The target is an NAD(P)H-dependent FMN reductase from Xanthomonadaceae, possibly one domain of the full protein. Its site is built mostly from loops, with parts of helices and strands, and mixes charged and aromatic side chains.

Target sequence: MTPPLNLALLYGSTREGRFCDIVADWLRGLLAQRRDYAVDAIDPAMLDLPHRHGGAPSVDLVNLQQRIWRADAFVVVTPEYNHGYPAALKHMIDLVASHWHAKPVGFVAYGGLSGGSRAVEQLRQVFSGLHATPVRDGVYFNQAWNRFDSGGRPHDADASEHAARRMLDQLAWYGHALRQARAAWPYPAG

Starting design, an 89-residue minibinder: MKKELFKEFAELYHNFLVDRLKEENPGVDPDSKEGAKIIMDYLNGDFESPEAFLAEQFKKNKIKLTTENIVLFYKAIGDKFDEYEKEYQ

Here is the predicted structure of the unmutated complex.
Amino acid sequence: MTPPLNLALLYGSTREGRFCDIVADWLRGLLAQRRDYAVDAIDPAMLDLPHRHGGAPSVDLVNLQQRIWRADAFVVVTPEYNHGYPAALKHMIDLVASHWHAKPVGFVAYGGLSGGSRAVEQLRQVFSGLHATPVRDGVYFNQAWNRFDSGGRPHDADASEHAARRMLDQLAWYGHALRQARAAWPYPAG
Amino acid sequence: MKKELFKEFAELYHNFLVDRLKEENPGVDPDSKEGAKIIMDYLNGDFESPEAFLAEQFKKNKIKLTTENIVLFYKAIGDKFDEYEKEYQ
Repeated sequence: MTPPLNLALLYGSTREGRFCDIVADWLRGLLAQRRDYAVDAIDPAMLDLPHRHGGAPSVDLVNLQQRIWRADAFVVVTPEYNHGYPAALKHMIDLVASHWHAKPVGFVAYGGLSGGSRAVEQLRQVFSGLHATPVRDGVYFNQAWNRFDSGGRPHDADASEHAARRMLDQLAWYGHALRQARAAWPYPAG
Repeated sequence: MKKELFKEFAELYHNFLVDRLKEENPGVDPDSKEGAKIIMDYLNGDFESPEAFLAEQFKKNKIKLTTENIVLFYKAIGDKFDEYEKEYQ
């Protein structure tokens, strides 16, 4: 009866041959089993975004702002690059103004030993600064090179799915609550 | 045949990391316990480098960017460095 949440699924990597596609495709498979999300996959590798803020806007930038505006919730699928998040992800985030406000965000990360946890901790600060609300639980694939079979499924499928369901359930709780709150009165950003 | 090719890619990637070690850590023997630790730290802390290497090798060898091929490449990386880690414990 309640309309599904518009979920913007944000890809963190723009590299050709990126592992991000494998992780994102797996997550999209889990999301397809749910009725509470309508997924918009936003991939900066497929967007022509301006180098600098204030230049002539591209069609892709205008559309990106509308897609973030429509979103009720976000999930970021990201590697950890050099103890942080990829620069292309931050650039995309910084090109969008106030459309993050009063919306929850979840993380699915991958990397080496840390599983992307350092990148996520830094992104939690970024999204908090944008008045978004990171949810407590996330999904972390440490040493990601050994975690997936040739069909793109995690070897530890039950544990990975459980972690994703926990994160997505938390995200849905905040997503419904905050969508209702935004409809009832404007968020006090200052 | 594809399996053997990806083993060759893993060897080339290991050589790339050895070259990096020599430039950043002159005087460290890559075949020592210290050298092995630094090489493993590169691999475990920098997921960006294998992605760039994958893209280059797949392009040069006309290998399609499919989930199966990408997973097999990373499996070869993992296998190579699991053996390397055991050798230099």

Every structure and binding effect described here is predicted by computation, not measured. All mutations are in the binder, and each mutant is compared with the parent sequence, the best design up to that point.

## Mutant 1

Q: What does N to S at position 44, in helix 2, do?

A: Predicted binding is unchanged. Both residues rest against target L113 and form a backbone-to-backbone hydrogen bond with it, so the amide side chain seems dispensable. The parent sequence stays.

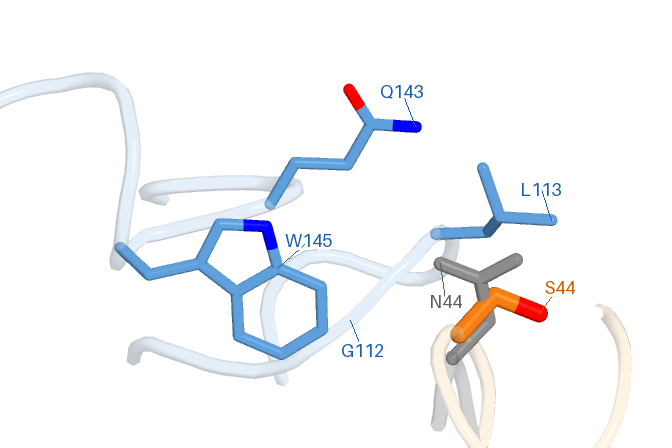
N (gray) to S (orange) at position 44, with target G112, L113, Q143 and W145 in blue. In every panel, a dashed line is a polar contact in that particular model; the discussion ignores those that don't recur across predictions.

## Mutant 2

Q: How do A to L at position 55 (helix 3) and G to L at position 78 (helix 4) fare together?

A: The pair is computed to be unfavorable and is dropped. Binder A55 lies against target E16, while binder G78 grazes target W145 and N146. The leucines may crowd these spots, but the mutant cannot be reliably placed on the target.

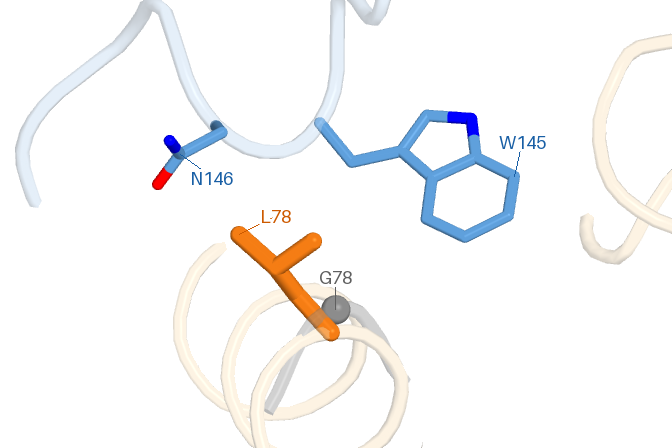
G to L at position 78, with target W145 and N146.

## Mutant 3

Q: What follows from N to I at position 44?

A: The change is computed to be neutral and is not kept. Isoleucine still touches target L113 but loses the backbone hydrogen bond, apparently at little net cost.

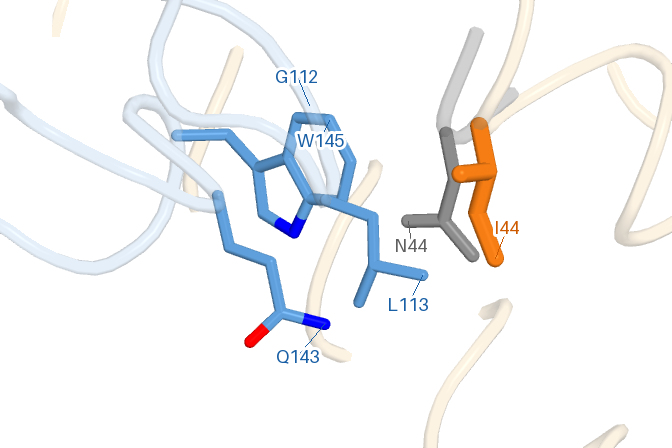
N to I at position 44, with target L113, Q143 and W145.

## Mutant 4

Q: What is the effect of A to E at position 55?

A: Predicted binding is improved. Glutamate keeps alanine's contact with target E16 and adds a salt bridge to target R15, which probably outweighs repulsion between the two acids. Binder F47 and E51 also gain hydrogen bonds. This becomes the parent sequence.

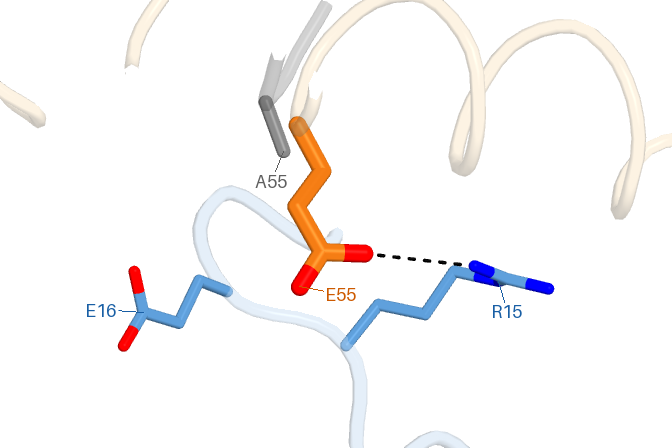
A to E at position 55, with target R15 and E16.

## Mutant 5

Q: What about F to L at position 47 (helix 3) with K to V at position 75 (helix 4)?

A: Predicted binding is greatly reduced, and the mutant, lacking a dependable placement, is discarded. Binder F47 nestles among target F19, Y110, G111, A144 and W145, whereas binder K75 only brushes target W145 and N146. Losing the ring is the likelier cause, though it is not isolated.

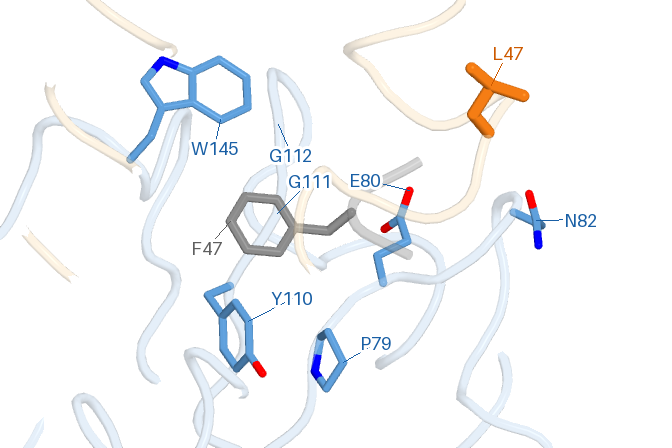
F to L at position 47, overlaid on the parent's pose, with target Y110, G111 and W145.

## Mutant 6

Q: What happens with G to H at position 45 (helix 2) and E to Y at position 55?

A: Predicted binding is reduced, so neither is kept. Histidine, like glycine, only skims target H83 and R118. Tyrosine still meets target E16 but gives up the salt bridge to target R15, a plausible source of the loss.

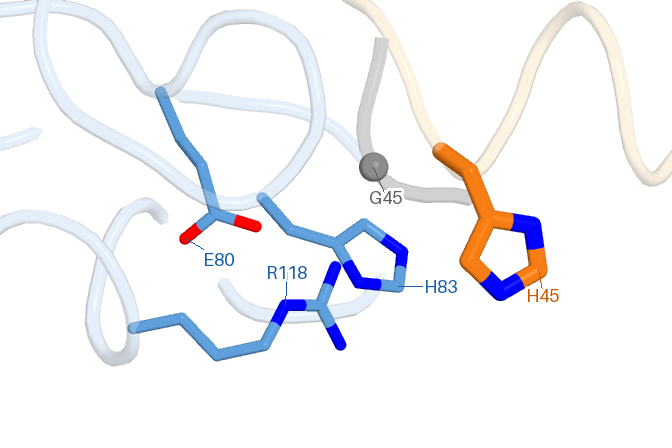
G to H at position 45, with target E80, H83 and R118.

## Mutant 7

Q: How does G to D at position 45 fare?

A: It is computed to be favorable and is carried forward. Where glycine hardly reaches the target, aspartate forms a hydrogen bond to target H83 and a salt bridge with target R118. A short acid appears to complement this basic patch.

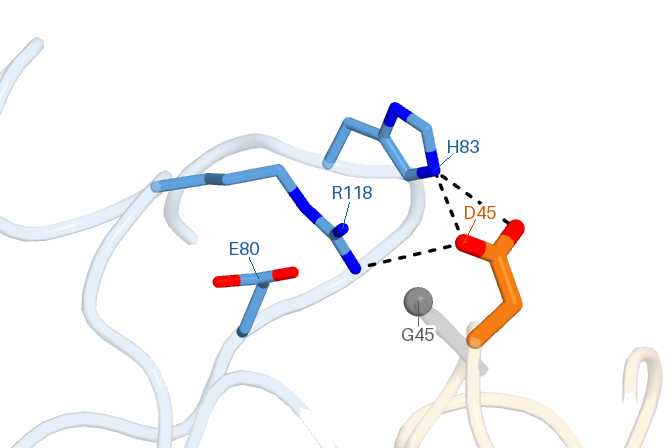
G to D at position 45, with target E80, H83 and R118.

## Mutant 8

Q: What does F to D at position 47 do?

A: Predicted binding is sharply reduced, and the mutation is rejected. No trustworthy complex emerges, but aspartate is probably too small and too costly to strip of water to replace a ring lying against target Y110 and W145.

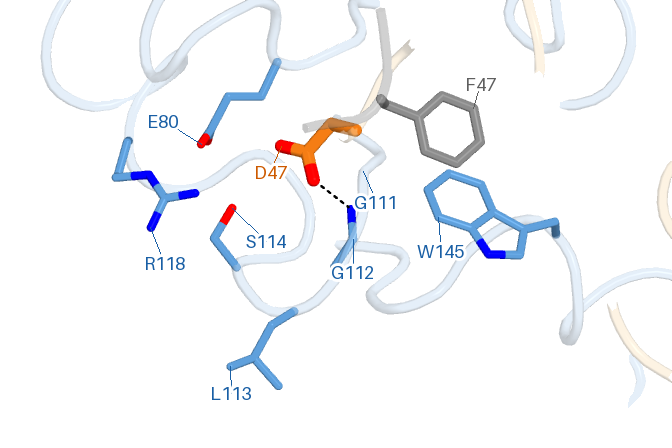
F to D at position 47, with target E80, G111, R118 and W145.

## Mutant 9

Q: What comes of A to E at position 52, in helix 3?

A: Predicted binding is unchanged, and the parent sequence stands. Glutamate makes fuller contact with target R15 than alanine does, but forms no salt bridge here.

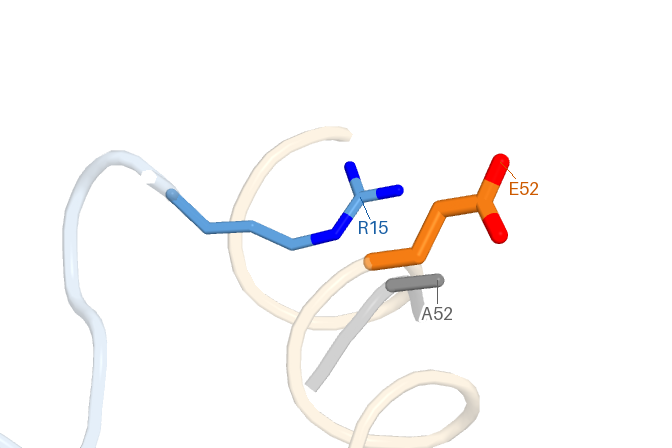
A to E at position 52, with target R15.

## Mutant 10

Q: How do L to H at position 43 (helix 2) and E to D at position 48 (helix 3) fare?

A: Predicted binding is improved, and both enter the parent sequence. Histidine takes over leucine's contact with target W145. Aspartate preserves the salt bridge to target R15, contact with target Y81 and hydrogen bond to target N82, and now also rests against that asparagine. These small differences do not clearly explain the gain.

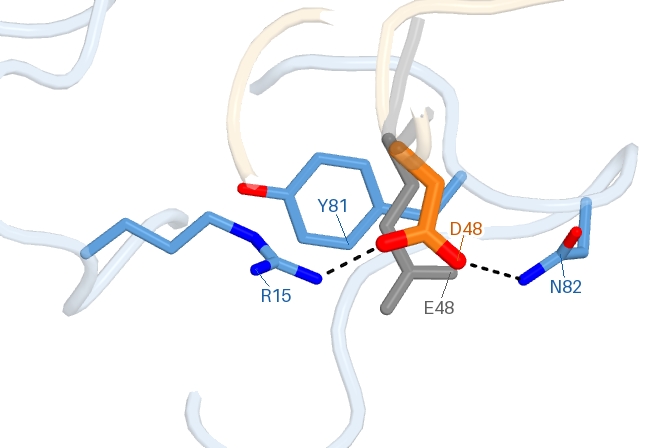
E to D at position 48, with target R15, Y81 and N82.

## Mutant 11

Q: What results from N to D at position 44 with E to D at position 55?

A: The combination is computed to be unfavorable and is set aside. Binder position 44 keeps its hydrogen bonds to target L113 and Q143 but loses packing against the leucine. Binder D55, perhaps too short, loses the salt bridge to target R15 while remaining near the negative target E16.

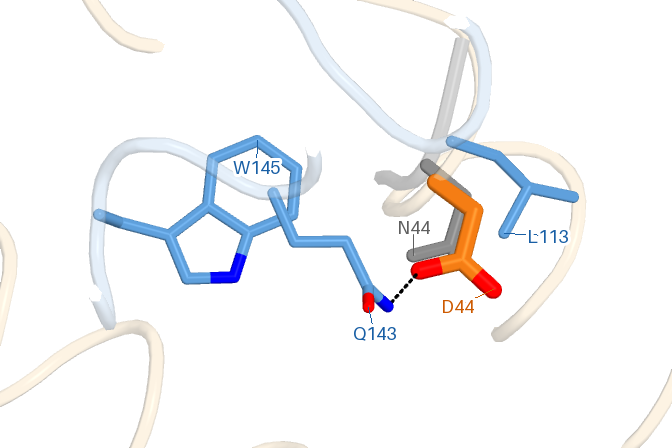
N to D at position 44, with target L113, Q143 and W145.

## Mutant 12

Q: What do P to A at position 50 and L to I at position 54, both in helix 3, do?

A: Predicted binding is greatly improved, and both are kept. Alanine meets target W145, where proline has no steady contact. Isoleucine touches target G17 more lightly than leucine, and binder E55 gains a hydrogen bond to the backbone of target E16. The helix may seat better, but neither mutation can be credited alone.

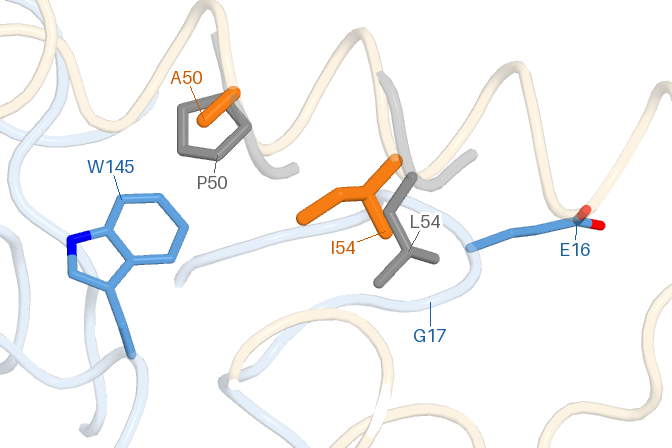
P to A at position 50 and L to I at position 54, with target E16, G17 and W145.

## Mutant 13

Q: What about L to F at position 65 (a loop) with E to H at position 68 (helix 4)?

A: Predicted binding is reduced, and the pair is dropped. Phenylalanine extends leucine's contact with target E16 to target G17, while position 68 still just grazes target S150. Binder Y74 loses its hydrogen bond to the backbone of target G17, and binder E55 nears the like charge of target E16, so the fit may be disturbed.

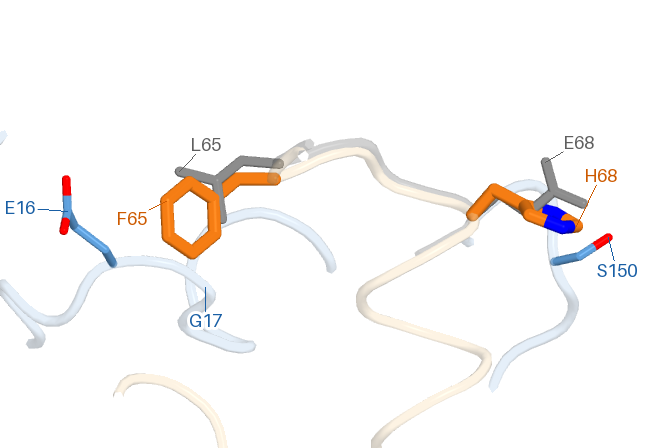
L to F at position 65 and E to H at position 68, with target E16, G17 and S150.

## Mutant 14

Q: What follows from E to K at position 51 (helix 3) and D to Y at position 82 (helix 4)?

A: They are computed to be strongly unfavorable, with no reliable bound arrangement, and are discarded. In the parent sequence, binder E51 hydrogen-bonds to target Y81 and the backbone of target F19, and binder D82 to target N146. Lysine cannot accept hydrogen bonds as glutamate does, which may contribute.

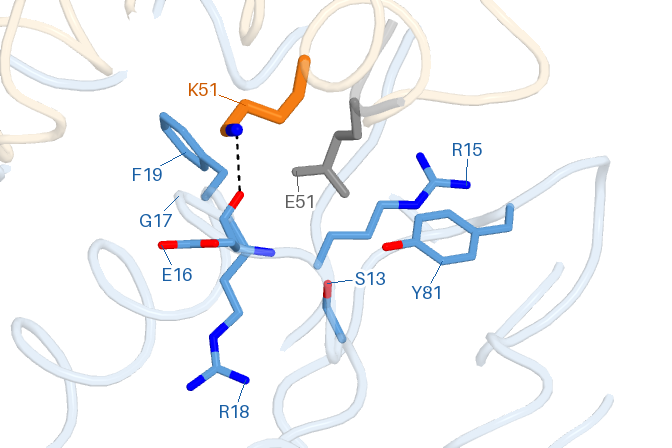
E to K at position 51, with target R15, R18, F19 and Y81.

## Mutant 15

Q: How do E to R at position 51 and I to E at position 77 (helix 4) fare?

A: Predicted binding is greatly reduced, and neither is kept. The mutant's placement is uncertain. Arginine would replace a hydrogen-bond acceptor with positive charge near target R15 and R18, while glutamate would replace a hydrophobic contact with target W145. Either could be responsible.

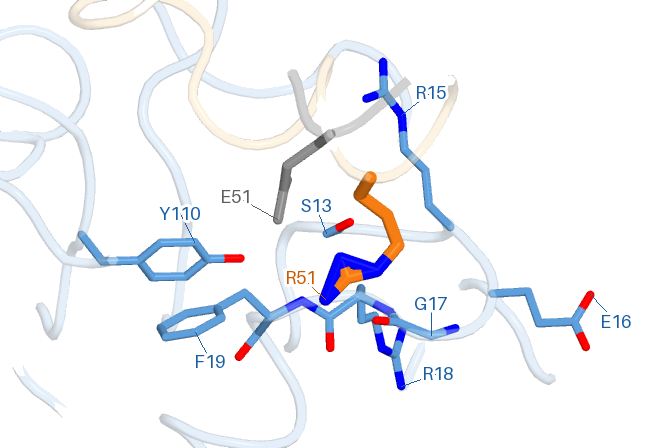
E to R at position 51, with target R15, R18, F19 and Y110.

## Mutant 16

Q: What does D to E at position 48 do?

A: Predicted binding is unchanged, so aspartate stays. Both acids engage target R15, Y81 and N82 alike. This hints that binder H43 matters more in mutant 10, although the surrounding sequence now differs.

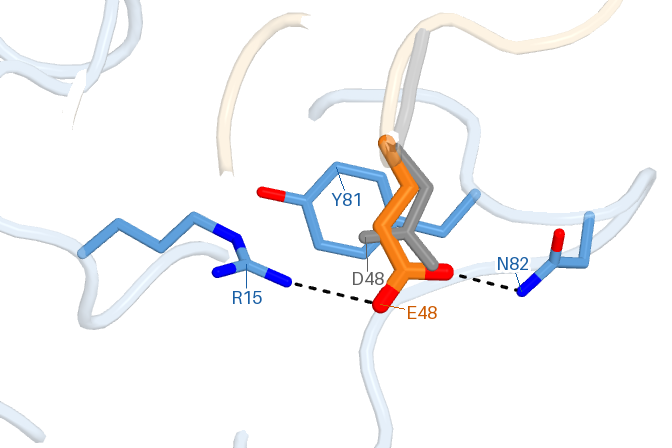
D to E at position 48, with target R15, Y81 and N82.

## Mutant 17

Q: What happens with D to I at position 48 and V to H at position 71 (helix 4)?

A: The pair is computed to be highly unfavorable and is rejected. Isoleucine still touches target Y81 but forfeits the salt bridge to target R15 and hydrogen bond to target N82. Histidine trades valine's contact with target I22 for hydrogen bonds to the backbone of target F148 and D149. Losses at either position may outweigh those gains.

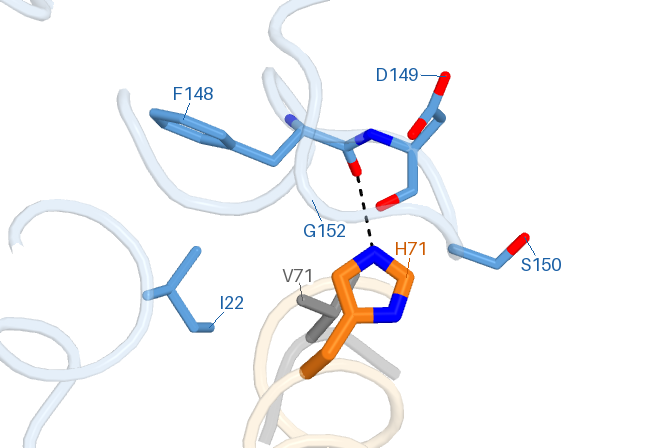
V to H at position 71, with target I22, F148, D149 and S150.

## Mutant 18

Q: What comes of A to E at position 52 with E to R at position 55?

A: Predicted binding is sharply reduced, and the parent sequence stands. Binder E52 now forms a salt bridge with target R15. Binder R55 still touches target R15 and E16 but loses glutamate's salt bridge and backbone hydrogen bond to them. Since the position 52 mutation alone is neutral in an earlier parent, arginine is the likelier cause.

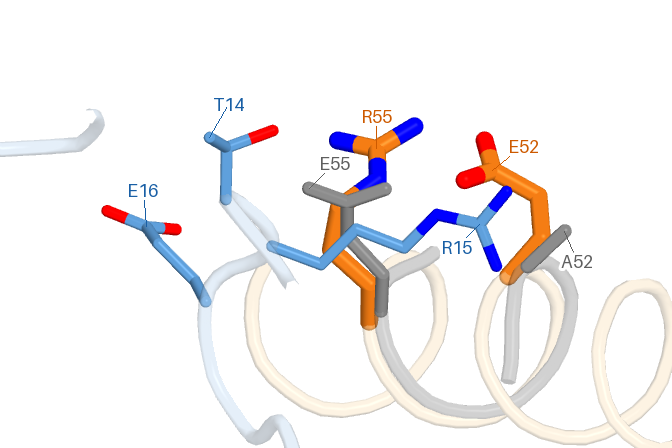
A to E at position 52 and E to R at position 55, with target T14, R15 and E16.

## What the target wants

The best design is mutant 12, with predicted binding greatly improved over the start and a confidently modelled interface. It carries the new binder residues H43, D45, D48, A50, I54 and E55.

Final sequence: MKKELFKEFAELYHNFLVDRLKEENPGVDPDSKEGAKIIMDYHNDDFDSAEAFIEEQFKKNKIKLTTENIVLFYKAIGDKFDEYEKEYQ

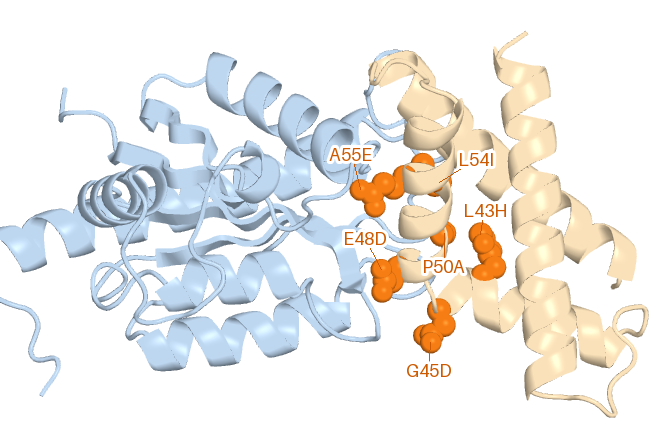
The final complex, with the target pale blue, the binder pale orange and side chains that differ from the start as orange spheres.

The predictions favor a binder with an aromatic anchor flanked by acids. The anchor is binder F47, against target Y110, G111 and W145. The acids are aspartate at 45 for target H83 and R118, aspartate or glutamate at 48 for target R15 and N82, glutamate at 51 for target Y81 and the F19 backbone, and glutamate at 55 for target R15. They also favor binder A50 with I54, and possibly H43, while positions 44 and 52 tolerate the single mutations tried.

The predictions argue against aspartate at binder position 47. Less certainly, because the evidence comes from paired mutations, they also argue against leucine at 47, a hydrophobic residue at 48, positive charge at 51 or 55, a shorter acid or bulky neutral residue at 55, and added bulk at 65, 71 or 78.